# A helical minibinder on the loops of a thioredoxin family protein

A loop tyrosine, with its broad aromatic face, marked this site on a thioredoxin family protein from Cyanophyceae. The site also took in a second loop, bearing prolines and arginines, and a leucine on a helix. The binder was a four-helix protein of 83 residues.

Target sequence: MRLILYSKPGCHLCEGLQEKLEKIQNLAFELEIRDITTRDDWFLAYQYEVPVLYLSNHAGTKDPKEDLIEKPLPRPSPRASVQQLEQMLRKYLSNEKK

Starting binder: DDDERMERAVEYFEKAIKGASDKELIEILADLLLYAQWLLDPEEKEEIKEMIKEGEKEGKVPREEFKSRMKFLIKILREWLAQ

Co-folded model of the target and the binder:
């Protein structure tokens, strides 16, 4: 499973969320950071929304035959603890089991 | 500490409004929106986005209206942080 974080340079809220996600040890996921300033479609979608999280069913995949499914996750409070973030993600990861 | 980090950001925004150019007021309001959006209903969020877009289009802003909205956002952020 891959967790996608839409972010931008200088976004302290984005940096804080990334730091917390990187501290999660009890869940198996890859973290992909997408800088919205590098693509116009991302910038238009997320410039007033960052940080934004998506869950993908591709864990750093290079397999072109896998279906790409990206699901939006709830926006966590900037005051959420690492434990609260892990609990939220665990709920969504268990819903993705097959 | 997340609360201290947030409080320092709010203090920074409040100080930055003083002496800000119209361009700087637009940037500050956009940043405040990112911080406060958890606390706003959808209509309030959209209204602020429209203020920012109009300011960017015109290159100038109704300064007292901008400052009033910024003070409101700072107020609700501080109330939220005091909980």
């Amino acid at each position: 499973m891959r967790l996608i974080l839409y972010s931008k340079p200088g976004c302290h809220l984005c940096e804080g969320l990334q730091e917390k996600l990187e501290k999660i040890q009890n869940l198996a996921f890859e973290l992909e950071i997408r800088d919205i300033t590098t693509r116009d479609d991302w910038f238009l979608a997320y410039q007033y929304e960052v940080p934004v999280l998506y869950l993908s069913n591709h864990a750093g995949t290079k397999d072109p035959k896998e279906d790409l499914i990206e699901k939006p996750l709830p926006r966590p409070s900037p005051r959420a603890s690492v434990q609260q973030l892990e609990q939220m993600l665990r709920k969504y990861l268990s819903n993705e089991k097959k | 500490d997340d609360d201290e980090r947030m409080e320092r950001a709010v203090e920074y925004f409040e100080k930055a409004i003083k002496g800000a150019s119209d361009k700087e007021l637009i940037e500050i309001l956009a940043d405040l929106l990112l911080y406060a959006q958890w606390l706003l209903d959808p209509e309030e969020k959209e209204e602020i986005k429209e203020m920012i877009k109009e300011g960017e289009k015109e290159g100038k802003v109704p300064r007292e209206e901008f400052k009033s909205r910024m003070k409101f956002l700072i107020k609700i952020l501080r109330e939220w942080l005091a909980q």

Every structure and outcome here was computed, and none was confirmed by experiment.

At the start, binder Leu34, Lys49 and Ile52 gathered around that tyrosine, target Tyr48, while binder Trp38 lay along the target loop from Arg75 to Pro78. Each variant was made from the best design so far, called the parent, and compared with it.

## The first helix and the middle of the second

R5A/L34V changed binder Arg5, which grazed target Gly16 and Glu19, and binder Leu34, which rested on target Tyr48, Glu49 and Val50. Our model suggested that the pair hindered recognition of the target, and it was dropped. No reliable pose emerged. The shorter valine may have left a gap, though either swap could have contributed.

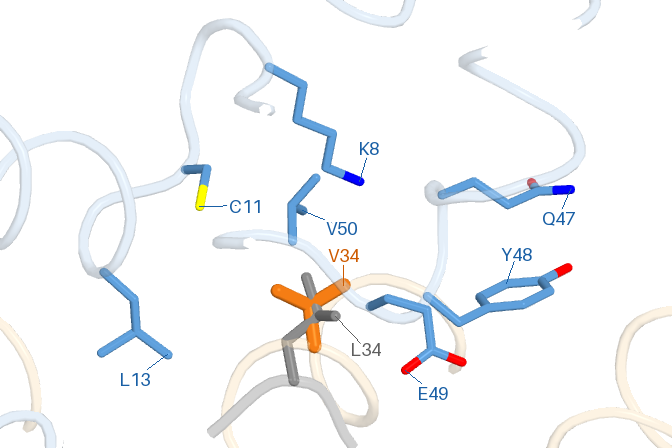
L34V near target Tyr48, Glu49 and Val50, with the old side chain gray, the new one orange and target residues blue. Each close-up shows one of several predicted models, with close polar atoms joined by dashes; the description keeps to bonds found in a majority of the models.

D3Q/Y35Q replaced binder Asp3, which formed a salt bridge with target Arg79, and binder Tyr35, which covered target Leu13. For this pair, predicted binding was far lower, so the parent stayed. The binder could not be placed confidently, perhaps because it had given up both a charge pair and a hydrophobic contact.

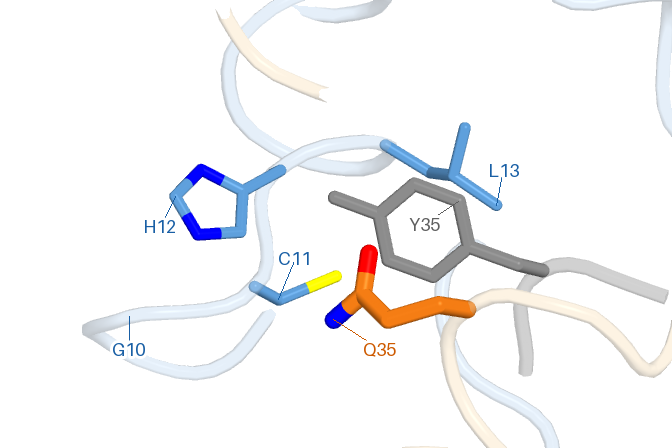
Y35Q beside target His12 and Leu13.

L34W/Y35E enlarged the binder leucine beside target Tyr48 and put an acid in place of the tyrosine on target Leu13. Predicted affinity stood far below the parent's, and the variant was discarded. Its pose was uncertain, but crowding by tryptophan and a charge against leucine were both plausible costs.

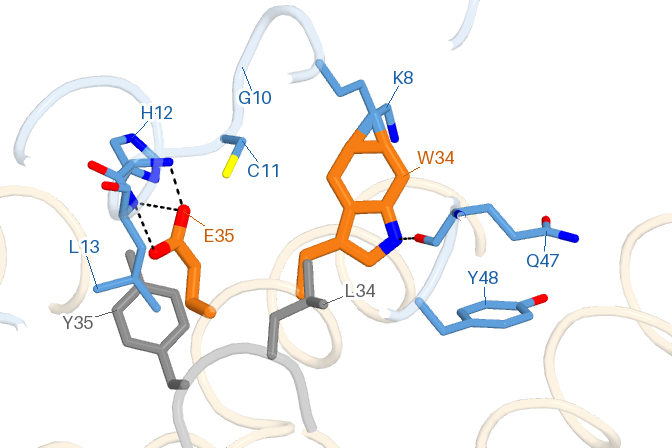
L34W/Y35E with target Cys11, Leu13 and Tyr48.

R5S changed only the binder arginine that brushed target Gly16 and Glu19. Our model suggested that it weakened recognition, and arginine stayed. Serine made no lasting target contact. The arginine may have offered a loose attraction to Glu19, which could also explain part of the R5A/L34V result.

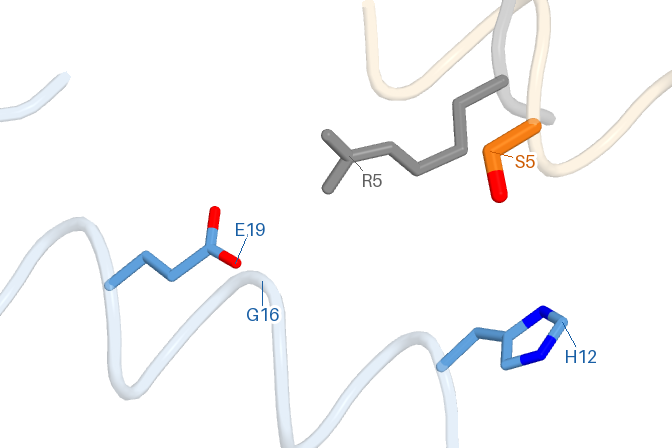
R5S near target His12, Gly16 and Glu19.

## The proline loop and the tyrosine loop

W38Y altered the binder tryptophan that lay against target Leu13 and Arg75 through Pro78 and hydrogen-bonded to the Pro76 backbone. For this swap, predicted binding was higher, and the variant became the parent. Tyr38 still followed the loop but lost the Leu13 contact and the hydrogen bond. The contacts alone did not explain the gain; perhaps the smaller ring fitted more easily.

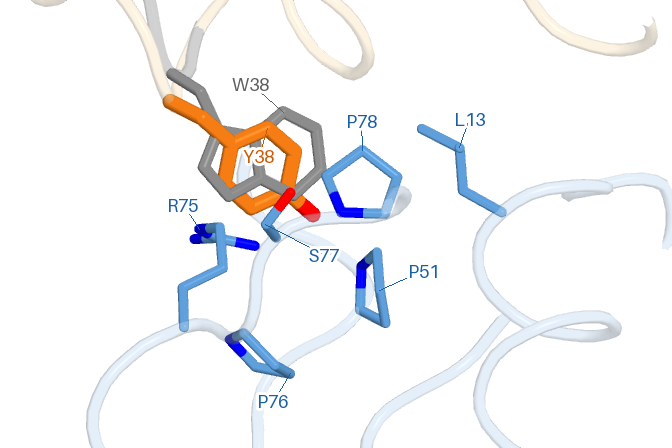
W38Y with target Leu13 and Arg75 through Pro78.

I52L/K53R changed two binder residues that leaned on target Tyr48. Predicted affinity rose above the parent's, and both swaps were carried forward. Leu52 remained against the ring, while Arg53 only skimmed it. Leucine branches farther from the backbone than isoleucine and may have suited the ring better, but neither swap could be credited alone.

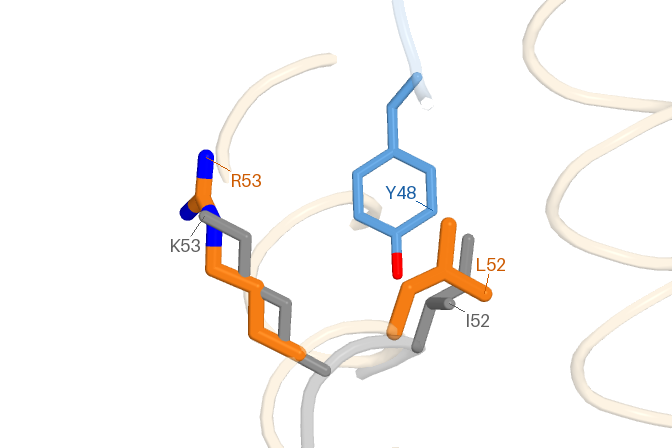
I52L/K53R around target Tyr48.

Y38T/L81Q replaced binder Tyr38, on target Pro76, Ser77 and Pro78, and binder Leu81, on target Arg79. Our model suggested that this greatly hindered recognition, and the parent was retained. Thr38 reached only target Arg75, and Gln81 scarcely met Arg79. Binder Met6 also left target Pro78, though binder Arg5 gained a salt bridge to target Glu19. Lost packing along the loop probably outweighed that bridge.

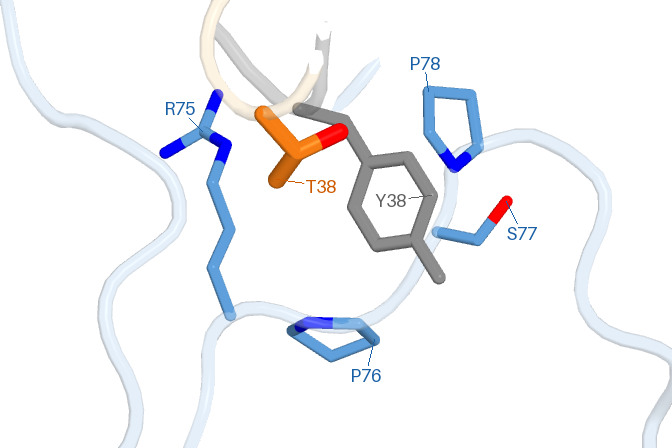
Y38T beside target Arg75, Pro76, Ser77 and Pro78.

## Charges at the rim and the center

D2Q/L52F neutralized binder Asp2, the salt-bridge partner of target Lys20, and enlarged binder Leu52, which sat on target Tyr48. For these swaps, computed binding was far lower, and neither was kept. With no dependable pose, the missing charge and the bulkier ring were both possible causes.

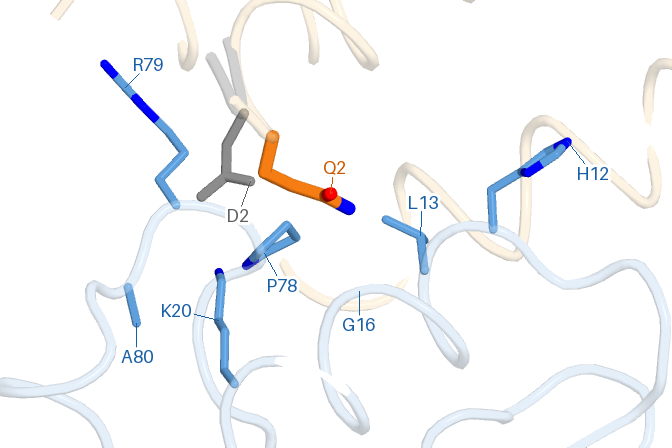
D2Q with target Lys20 and Arg79 among the surrounding residues.

L34E/Q83E put acids at binder Leu34, on target Tyr48 through Val50, and binder Gln83, which grazed target Arg79. Predicted affinity stood about level with that of the parent, which stayed in place. Glu34 lay against target Cys11 and Leu13 and hydrogen-bonded to the His12 backbone, while Glu83 remained peripheral. Binder Gln37 gained a hydrogen bond to the target Val50 backbone, and binder Ala30 lost touch with Tyr48. New polar contacts may have offset the lost packing.

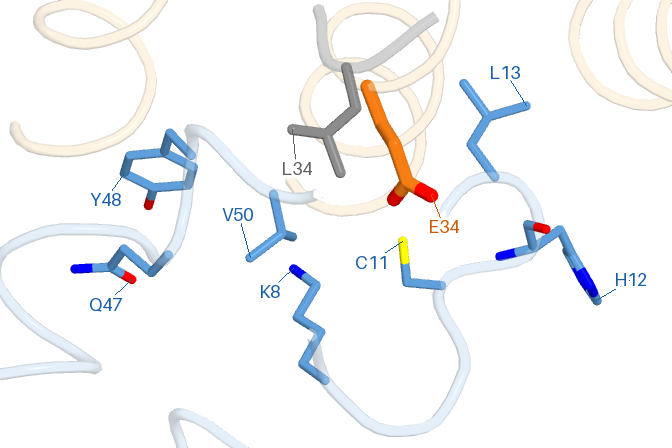
L34E among target Cys11, His12, Leu13, Tyr48 and Val50.

K45R/K75R exchanged two binder lysines, neither in steady contact with the target in this parent. Our model suggested that the pair enhanced recognition, and both were adopted. Neither arginine made a steady contact either, and binder Glu46 came near the like-charged target Glu49, so the contacts left this gain unexplained.

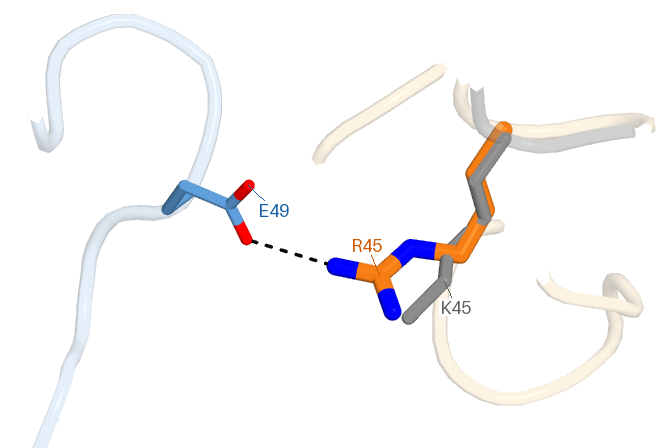
K45R near target Glu49.

## The second and third helices against the loops

Y38W/R53K restored two original binder residues, replacing the tyrosine on target Pro76 through Pro78 and the arginine skimming target Tyr48. For this reversal, predicted binding was far lower, and it was set aside. Trp38 regained target Leu13 and hydrogen-bonded to the target backbone at Arg75 and Pro76. Lys53 hardly met Tyr48, and binder Met6 lost target Arg79. The result agreed with the earlier preference for tyrosine and showed that added contacts need not improve a prediction.

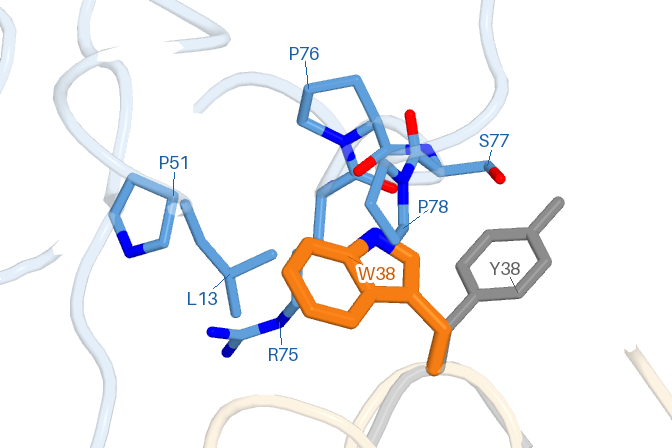
Y38W with target Leu13 and Arg75 through Pro78.

L33V/R53M changed binder Leu33 and Arg53, both at the fringe of target Tyr48. Modelled affinity fell below the parent's, and the pair was dropped. Val33 had no steady contact, Met53 still only brushed the ring, and binder Arg45 approached target Arg75. Repulsion between those arginines may have contributed.

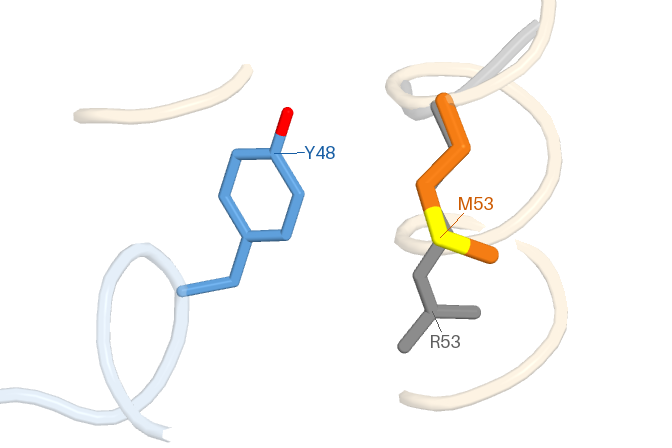
R53M beside target Tyr48.

L52F, now alone, replaced the binder leucine resting on target Tyr48. Our model suggested that it severely hindered recognition, so leucine stayed. No trustworthy pose was found. Since isoleucine and leucine had both been accommodated, phenylalanine was probably too bulky or rigid. This swap could have sufficed for the D2Q/L52F loss, leaving the value of binder Asp2 unresolved.

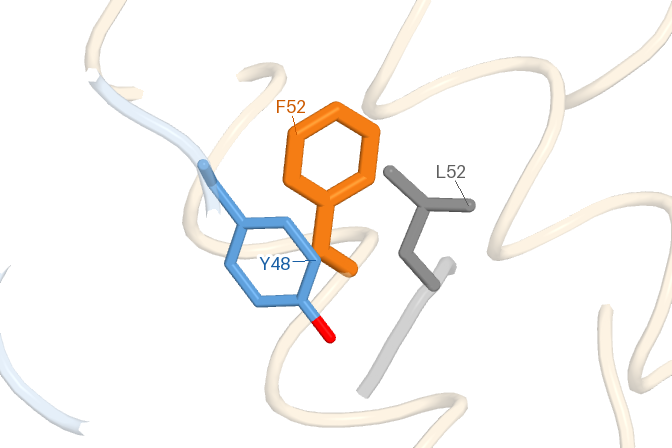
L52F next to target Tyr48.

L33Y/L34Y put rings at binder Leu33, at the edge of target Tyr48, and binder Leu34, against target Tyr48 through Val50. For this pair, predicted binding was far lower, and the parent was unchanged. The complex had no well-defined arrangement. As with L34W/Y35E, a large ring at position 34 may have crowded the site, though neither ring was tested alone.

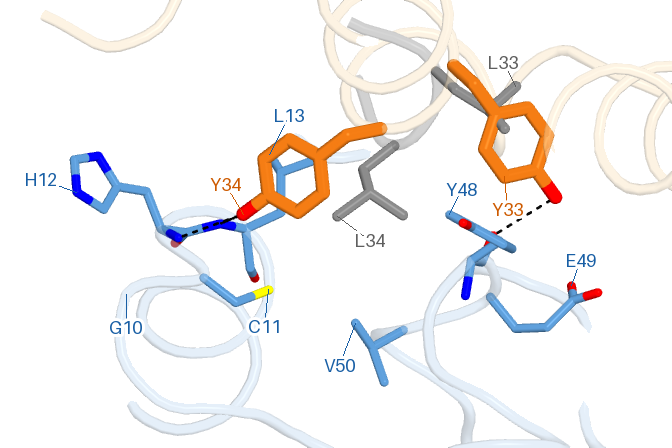
L33Y/L34Y with target Leu13, Tyr48, Glu49 and Val50.

R45H/E58K changed binder Arg45 and Glu58, neither of which steadily touched the target. Predicted affinity stood above the parent's, and the variant took its place. His45 hydrogen-bonded to the backbone of target Tyr48 and lay against Glu49, while Lys58 made no lasting contact. Binder Gln37 gained packing against target Glu49, as did binder Tyr38 against target Arg75, and binder Glu46 no longer sat near Glu49. The compact histidine offered the more direct explanation, but the charge reversal at 58 could also have helped.

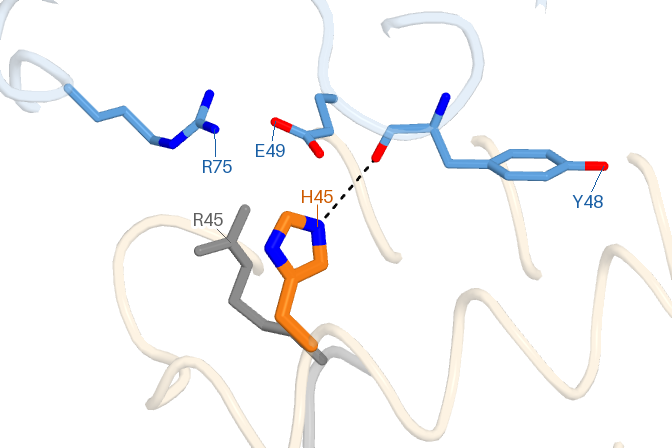
R45H with target Tyr48, Glu49 and Arg75.

Y35M/Y38T removed two binder rings, Tyr35 from target Leu13 and Tyr38 from target Arg75 through Pro78. Our model suggested that this sharply reduced recognition, and it was not kept. Met35 still met Leu13, but Thr38 touched only Arg75, and binder Gln37 and His45 lost their packing against target Glu49. As before, threonine was probably too short to cover the proline loop, although it never came alone.

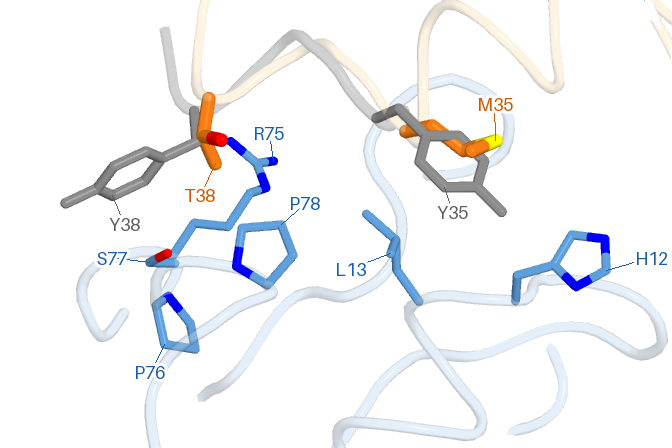
Y35M/Y38T with target Leu13 and Arg75 through Pro78.

## The whole interface

The best design was the parent produced by R45H/E58K, carrying W38Y/K45H/I52L/K53R/E58K/K75R relative to the start. Its predicted binding was far better than the starting design's, and its interface was modelled with confidence.

Final binder: DDDERMERAVEYFEKAIKGASDKELIEILADLLLYAQYLLDPEEHEEIKEMLREGEKKGKVPREEFKSRMKFLIRILREWLAQ

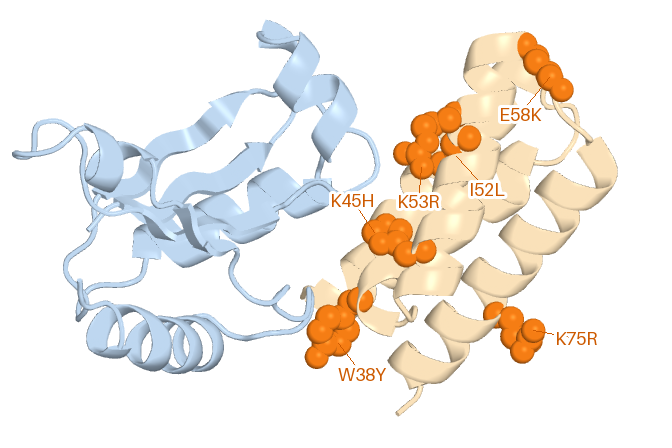
The final complex, with the target pale blue, the binder pale orange and side chains that differ from the start as orange spheres.

The predictions favored side chains sized to the target's two loops. Along the proline loop, that meant an aromatic ring at binder position 38, with tyrosine preferred to tryptophan. Around target Tyr48, it meant leucines at 34 and 52, although glutamate at 34 was tolerated in one pair. Binder His45 and Gln37 supplied hydrogen bonds to that loop's backbone.

The favored design also kept binder Tyr35 on target Leu13, and the hydrophobic Met6, Trp80 and Leu81 around target Pro78 and Arg79. Binder acids at 2 and 3 faced target Lys20 and Arg79, and arginine was preferred to serine at 5. The clearest thing to avoid was phenylalanine at 52. On the less certain evidence of paired swaps, the predictions also disfavored large rings at 34, glutamine or glutamate at 35, and threonine at 38.